# Shaping a minibinder for a UPF0102 protein

The target was the UPF0102 protein SAMN05421630_102409, from Actinomycetota.

Target sequence: MAPQRGKTGDPRKALGRRGEELAAEHLREQGLVILSRNWRCGEGELDIVATDRKRLIVCEVKTRSGEGYGTPAESVTDDKAARIRRLATRWLIEFKVAWCPVRFDVVAVECVAEEKPRIRHFRGAF

Starting minibinder sequence: MLEDVYEEVMKDFTEEEKRIGEEHLKLVKKELKKEDVENMDIDELMKIMFDIARKLITENPDYADALVLLLSSLSQYPSEKLLEAFRQ

A model of the two together, with the target as the first chain:
């Protein structure tokens, strides 16, 4: 294991922050209200928690700087899905939000140089 | 039967997790006796389940992981079947 030793300006962190901002903007354009971003607790992190005023939308953001490499954009491993579901439940409990249905989405953001970003939104991906 | 739903949901829980879930179930059933269950919808049921879990966690912080697992699992249970079990 060789952790990245960069400081501010790490290209991968900058790419991730840009992708998340684009995802948040996309979700707002869809009429969703952003409730939290990068919320952390002991088990991990929720990228974006939003609502359509009927349900909670928990959105995992996947950002790439190229096309078509790696796992399918909409996929989340079973272990990660289970963890995100537990984190969403903990989020509801911690913020004293009355229960509401939860939908789990993936937003895939592709940032290709010299082109406009492409966004694919997989509603209820897991 | 609400007991059957909890048993199914907790099938693969550890013994400790099952004990905590059974304590939660007992409190849920006690609270439901105060309610007009025939007119209650799934949102009201889930609110009761979440509220009781929050109280238990406040009193027993070590229960948090088990109750989060339980509530996460109950949240995925089919709403129609949960309502049927809840009303009987």

All structures and outcomes here were predicted by a computer model, and none has been tested experimentally.

## The face formed by helices 3 and 4

The first candidate put leucine in place of Lys47 and methionine in place of Phe50, both on binder helix 3. Lys47 had rested against the target's Ala98, and Phe50 against its Thr89, Leu92, Ile93 and Trp99. Predicted binding was about the same, so the starting design remained the parent sequence, the best so far and the basis for further substitutions. Leu47 only grazed target Trp99, and Met50 lost Thr89. Gains elsewhere, including a hydrogen bond from binder Arg54 to the backbone of target Leu92, may have compensated.

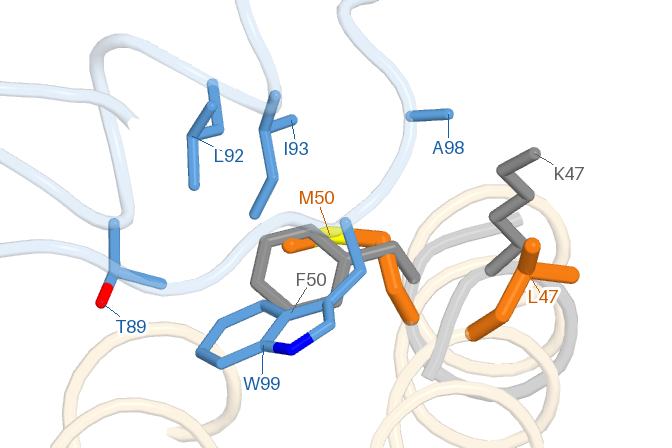
Methionine at binder position 50 and leucine at 47 near target Thr89, Leu92, Ile93, Ala98 and Trp99, with old side chains gray, new ones orange and target residues blue. In every panel, a dashed line is a polar contact in that particular model; the text counts only contacts that most of the models share.

Next came glycine in place of Met46, methionine in place of Arg54, glutamate in place of Ala64 and leucine in place of Asp65. On the target, Met46 had touched Trp99 and Arg54 had touched Lys96, while Ala64 brushed Arg90 and Asp65 formed a salt bridge with it. This candidate was expected to be a far weaker binder. It could not be placed reliably on the target, and no single substitution could be blamed.

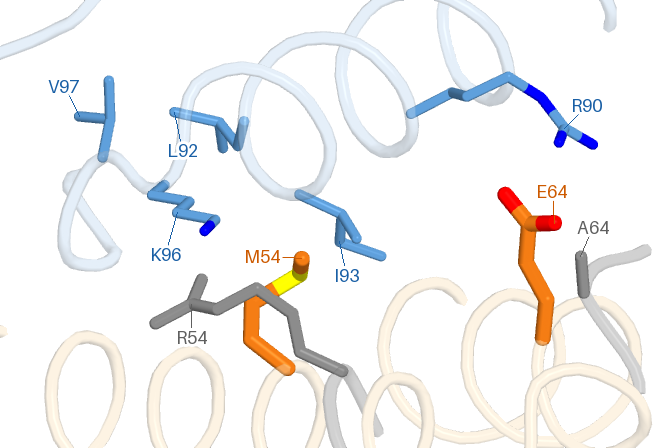
Methionine at 54 and glutamate at 64, overlaid on the parent's pose near target Arg90 and Lys96.

Glutamine in place of Val68 changed a helix 4 residue that lay against Arg86, Thr89 and Arg90 on a target helix. Expected binding fell sharply, and the docking became uncertain. Compact, nonpolar valine probably suited a site where a longer side chain would struggle to satisfy a polar amide.

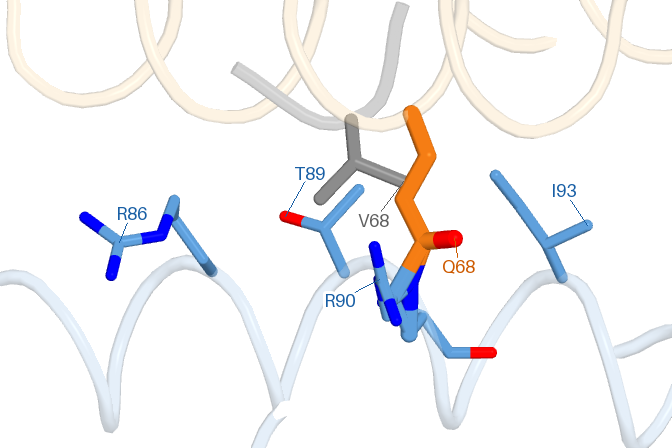
Glutamine in place of Val68, with target Arg86, Thr89, Arg90 and Ile93.

Another candidate combined lysine in place of Asp43, tryptophan in place of Phe50, methionine in place of Arg54 and valine in place of Ser72. The original residues had met the target at Trp99, the patch around Leu92, Lys96 and Arg86, respectively. A much weaker binder was predicted, with no dependable arrangement of the complex. Crowding by the larger side chains was one possibility, though the effects could not be separated.

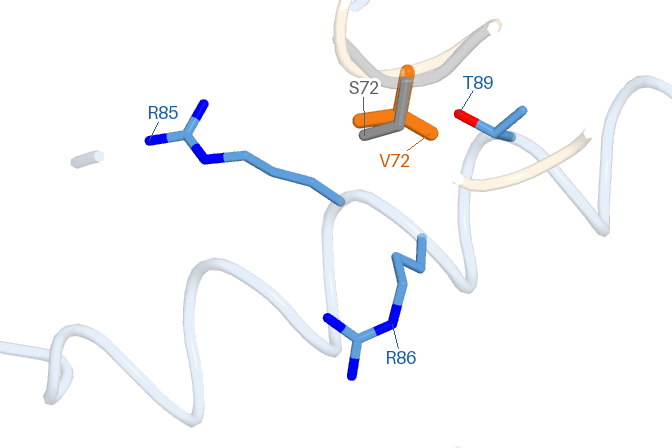
Valine in place of Ser72, overlaid on the parent's pose near target Arg85, Arg86 and Thr89.

Binder Leu71 sat against the target's Thr89 and Ile93. With arginine in place of Leu71, the design was expected to be a far weaker binder. Its position on the target was unresolved, plausibly because burying a charge against a largely nonpolar surface means stripping away water with little in return.

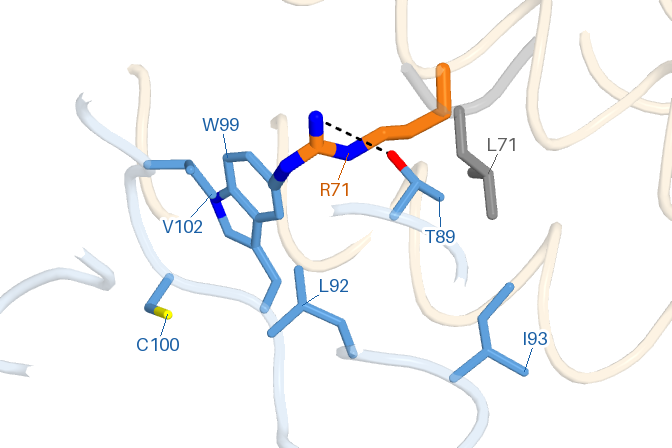
Arginine in place of Leu71, with target Thr89, Leu92, Ile93 and Trp99.

## Around the target's Arg90

Tryptophan in place of both Asp43 and Asp65 came with valine in place of Lys47 and aspartate in place of Ala64. Asp43 and Lys47 had touched the target's loop at Trp99 and Ala98, while Asp65 paired with its Arg90 and Ala64 skimmed that residue. The prediction was for much weaker binding, without a trustworthy complex. Losing the Asp65 salt bridge may have contributed.

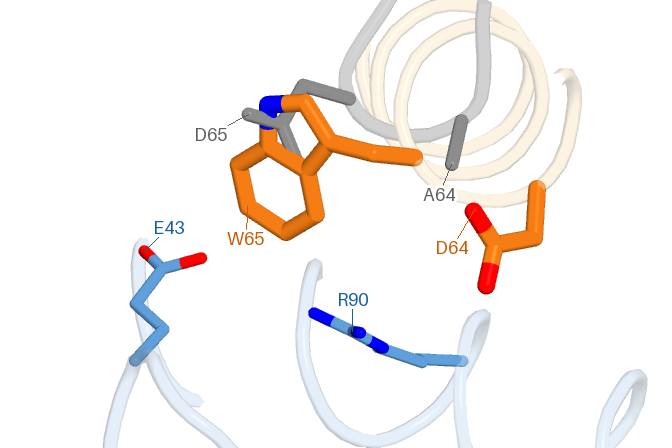
Tryptophan at binder position 65 and aspartate at 64, with the target's Glu43 and Arg90.

Asparagine in place of Ala64 was then tried alone, at a position that only just reached target Arg90. It too was expected to be a far weaker binder. No reliable contacts were available to explain why so small a change cost so much.

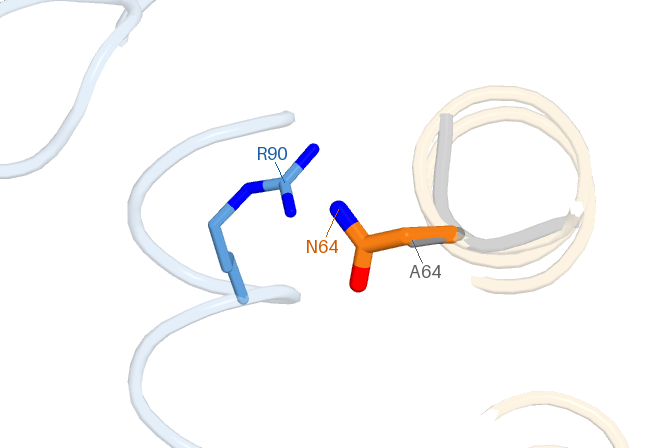
Asparagine in place of Ala64, overlaid on the parent's pose beside target Arg90.

Leucine in place of Ala64, at the edge of target Arg90, was paired with lysine in place of Leu71, which had covered target Thr89 and Ile93. The result was a weaker predicted binder whose placement was uncertain. A positive charge at 71 was again a reasonable suspect, although this pair did not isolate it.

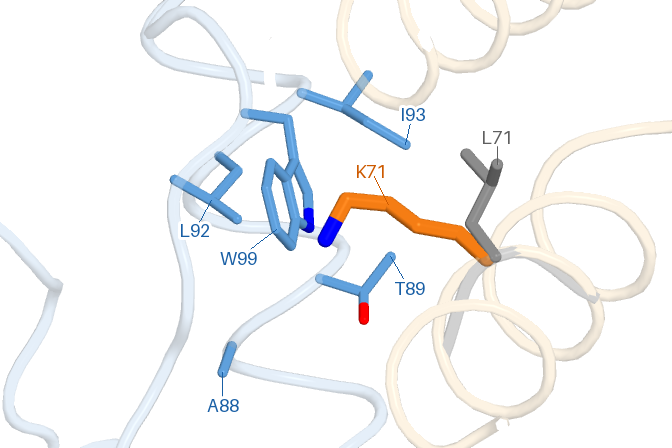
Lysine in place of Leu71, overlaid on the parent's pose near target Thr89, Leu92 and Ile93.

The following candidate carried only glutamate in place of Ala64, the binder residue that grazed target Arg90. It was expected to be a far stronger binder and became the parent sequence. Glu64 formed a salt bridge with Arg90, probably because it offered both negative charge and reach, which alanine and asparagine lacked. The same glutamate had appeared in the second candidate, where the accompanying substitutions apparently overwhelmed any benefit.

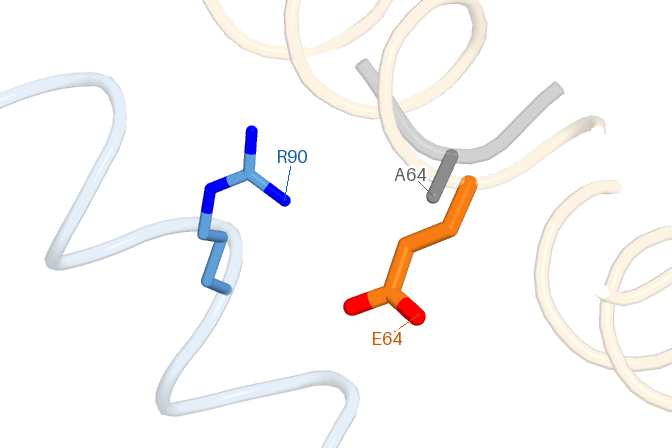
Glutamate in place of Ala64, with target Arg90.

## Helix 4 opposite the target's Arg85 and Arg86

Tyrosine in place of Gln76 replaced a binder residue that leaned on target Arg85 and hydrogen-bonded to it. Expected binding hardly moved, and the parent sequence was kept. The ring lay against the target's Arg85 and Phe104 but lacked the hydrogen bond, which suggested a roughly even trade.

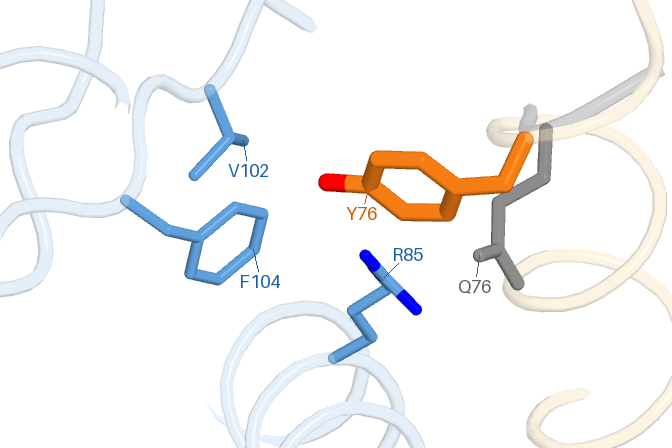
Tyrosine in place of Gln76, with target Arg85, Val102 and Phe104.

One helical turn away, binder Ser72 nestled against target Arg86. Glutamine in place of Ser72 gave a much weaker predicted binder. Gln72 reached both Arg85 and Arg86, but binder Gln76 lost its hold on Arg85, hydrogen bond included. The longer side chain seemed to gain contact at its neighbor's expense.

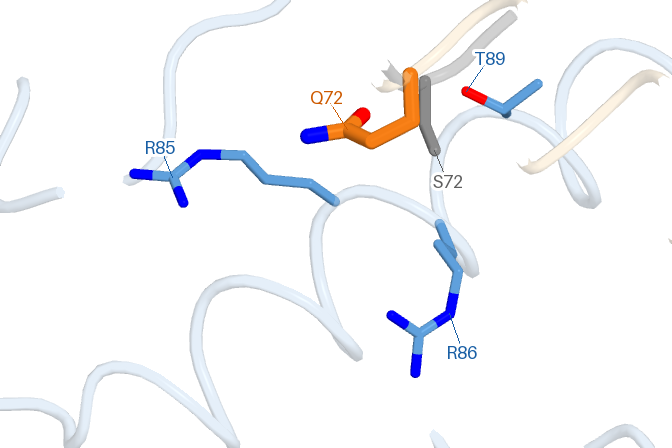
Glutamine in place of Ser72, with target Arg85, Arg86 and Thr89.

Arginine in place of Ser72 and glutamate in place of Gln76 changed the partners of target Arg86 and Arg85 together. This design was expected to be a far weaker binder than the parent sequence. Arg72 lay against Arg85 instead of Arg86, and Glu76 scarcely reached Arg85. A bulky positive residue beside the target's arginines may have caused both crowding and repulsion.

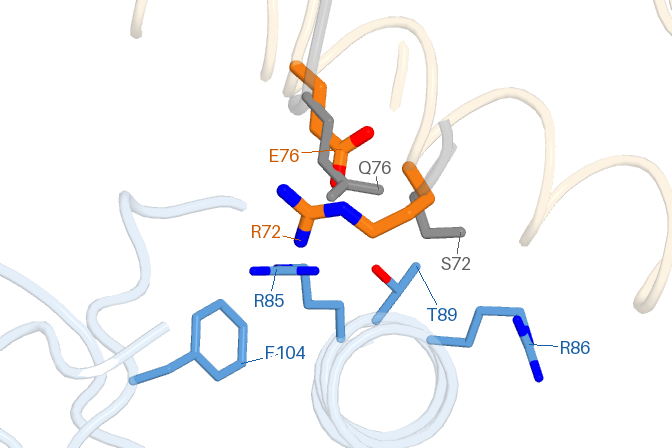
Arginine at 72 and glutamate at 76, with target Arg85, Arg86, Thr89 and Phe104.

Glutamate in place of Gln76, the hydrogen-bonding partner of target Arg85, was also tried by itself. Predicted binding was level with the parent sequence, which stayed. Glu76 kept contact with Arg85 and formed a salt bridge, perhaps worth little more than the hydrogen bond it replaced. The comparison pointed to Arg72 as the source of the preceding loss.

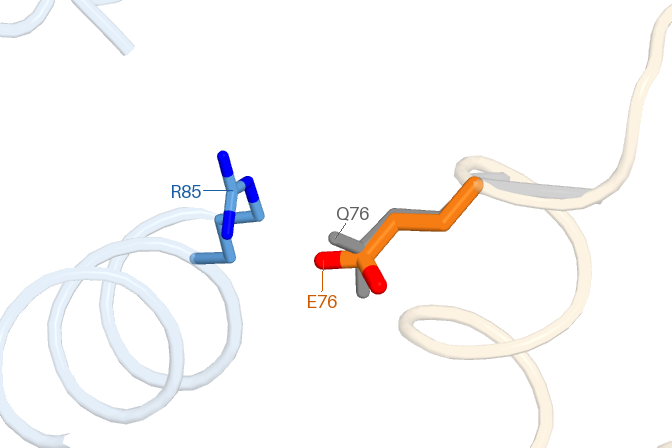
Glutamate in place of Gln76, with target Arg85.

Tyrosine in place of Ser72 put an aromatic ring where serine had met target Arg86. A far weaker binder was expected, and no convincing docked structure emerged. Together with glutamine and arginine, it suggested that this position had little room to spare.

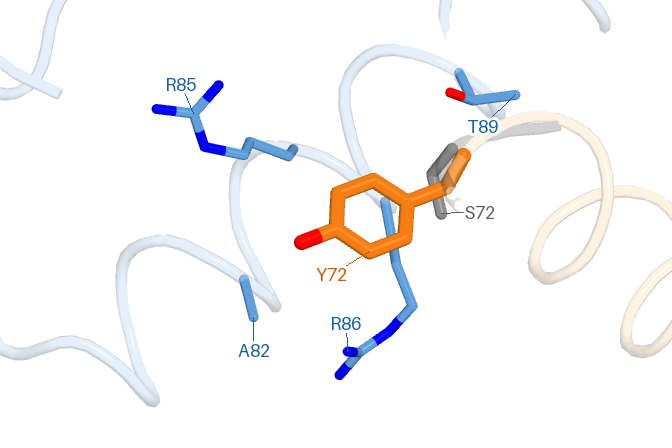
Tyrosine in place of Ser72, with target Ala82, Arg85, Arg86 and Thr89.

## The target's Trp99 loop and neighboring helix

Serine in place of Lys47 came with glutamate in place of Leu56, both on binder helix 3. In this parent sequence, Lys47 rested on target Trp99 and Leu56 had no consistent target contact. The candidate was expected to be a stronger binder, and both substitutions were carried forward. Ser47 only brushed Trp99 and Glu56 found no lasting partner on the target, so the contacts did not explain the gain.

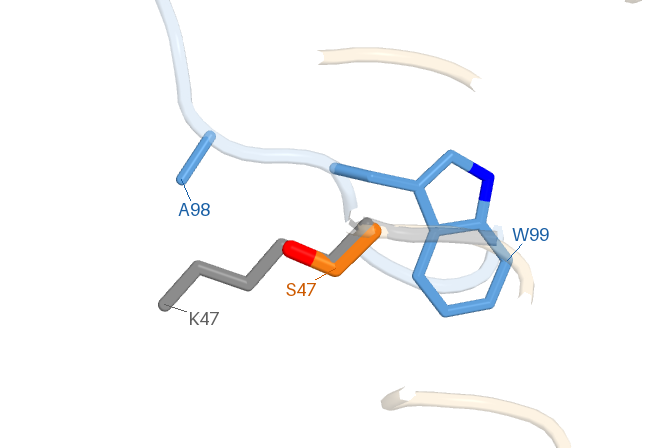
Serine in place of Lys47, with target Ala98 and Trp99.

The next candidate had isoleucine in place of Phe50, valine in place of Arg54, arginine in place of Glu64 and threonine in place of Gln76. Phe50 had covered target Thr89, Leu92 and Trp99, while Arg54 touched target Lys96 and hydrogen-bonded to the Val97 backbone. Glu64 and Gln76 had held target Arg90 and Arg85. Predicted binding dropped steeply, leaving the complex ill defined. Reversing the charge opposite Arg90 and shortening the helix 3 side chains could each have mattered.

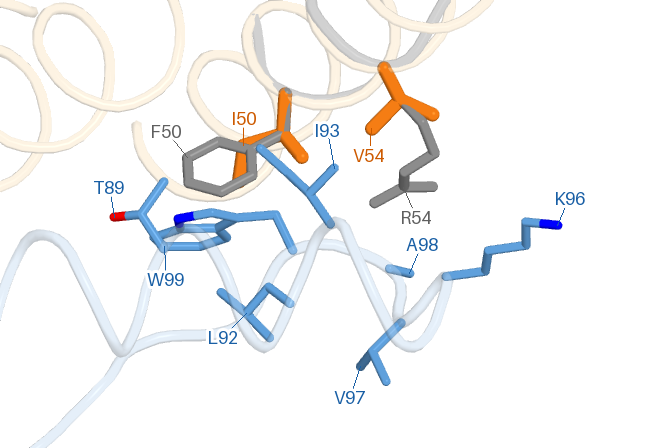
Isoleucine at 50 and valine at 54, overlaid on the parent's pose near target Leu92, Lys96, Val97 and Trp99.

Arginine in place of Asp43 and asparagine in place of Ser47 were combined with glutamate in place of Gln76 and valine in place of Phe86. Asp43 had lain against target Trp99, Ser47 had skimmed it, and Gln76 had bonded to target Arg85. Phe86, on binder helix 5, had no regular contact with the target. Expected to be a stronger binder, this candidate became the parent sequence.

Arg43 kept the Trp99 contact and hydrogen-bonded to the backbone of the target's Lys54. Asn47 settled against target Ala98 and Trp99, bonding to the latter's backbone, and Glu76 formed a salt bridge with Arg85. Binder Ile42, Phe50 and Arg54 also gained contacts with target Trp99, Ile93 and the Leu92 backbone, respectively. Loops often leave backbone groups free for hydrogen bonding, and Glu76 alone had been neutral earlier, so the helix 3 changes were plausible contributors, though neither was isolated.

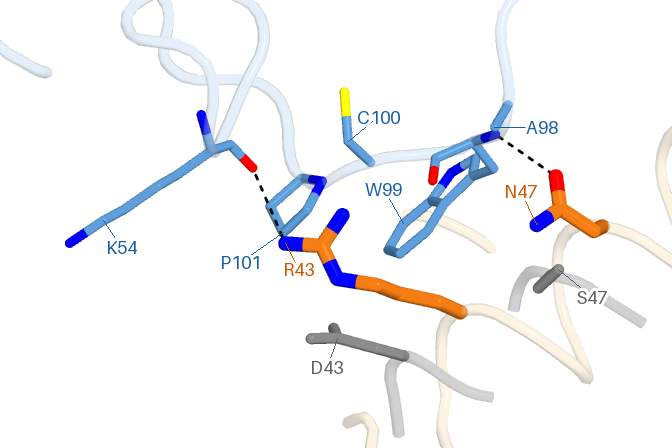
Arginine at binder position 43 and asparagine at 47, with the target's Lys54, Ala98 and Trp99.

Valine in place of Phe50 and leucine in place of Arg54 were tested with aspartate in place of Glu64 and methionine in place of Glu76. Phe50 had occupied the target's nonpolar patch, and Arg54 had bonded to the backbone of target Leu92, Ile93 and Val97. The glutamates had paired with target Arg90 and Arg85. The expectation was a much weaker binder, with no secure placement. Leucine's side chain could not supply those hydrogen bonds, but that was only one of several likely costs.

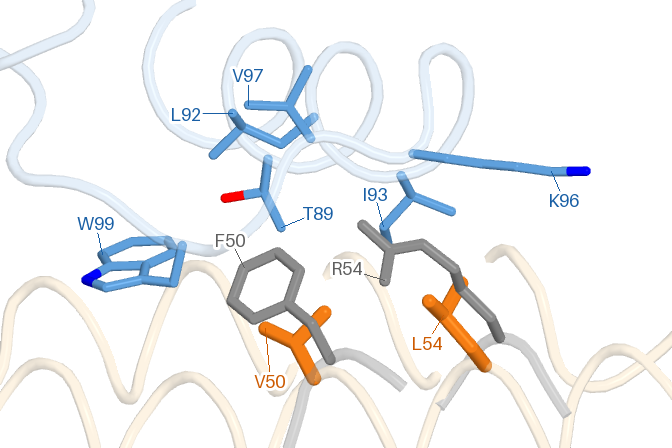
Leucine at 54 and valine at 50, with target Leu92, Ile93, Val97 and Trp99.

Tryptophan in place of Asn47 and aspartate in place of Ser72 replaced a residue bonded to the target's Trp99 backbone and another resting on its Arg86. This candidate was expected to be a weaker binder and was not kept. Despite its size, Trp47 made only glancing contact with the target loop, while Asp72 lay against target Arg85. Binder Arg54 lost its bond to target Val97, and Glu76 no longer fitted closely against Arg85, so either substitution may have hurt.

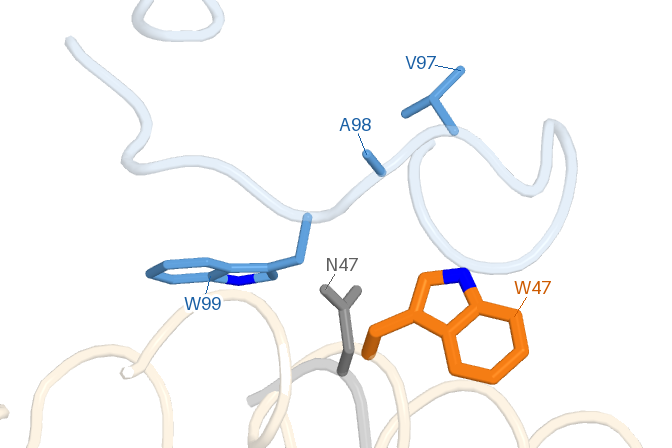
Tryptophan in place of Asn47, with target Val97, Ala98 and Trp99.

## The interface as a whole

The best design overall carried Arg43, Asn47, Glu56, Glu64, Glu76 and Val86. Its interface was modelled with confidence, and it was expected to be a far stronger binder than the start.

Final sequence: MLEDVYEEVMKDFTEEEKRIGEEHLKLVKKELKKEDVENMDIRELMNIMFDIARKEITENPDYEDALVLLLSSLSEYPSEKLLEAVRQ

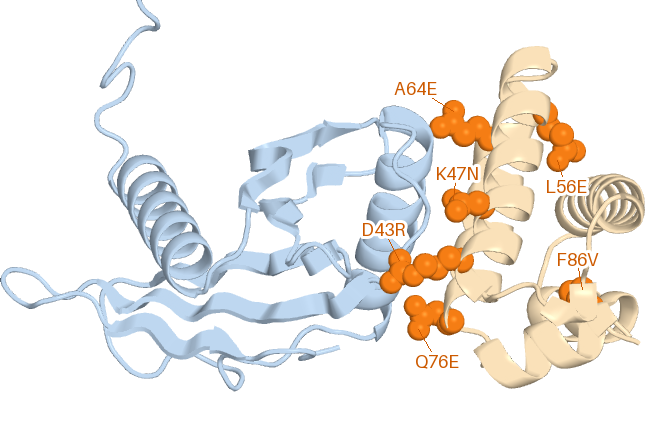
The final complex, with the target pale blue, the binder pale orange and side chains that differ from the start as orange spheres.

The predictions favored a nonpolar center, with binder Phe50, Ile57, Val68 and Leu71 covering the target helix around Thr89, Leu92 and Ile93, and binder Ile42 and Met46 against target Trp99. Beside it, they favored side chains able to hydrogen-bond to the target's backbone, as Arg43, Asn47 and Arg54 did, although those positions were only changed in groups.

The clearest single preference was glutamate at binder position 64, joining Asp65 opposite target Arg90. Position 76, facing target Arg85, accepted glutamine, glutamate or tyrosine about equally, while position 72 did best as a small serine. The predictions argued against larger residues at 72, glutamine at 68, asparagine at 64 and positive charge at 71.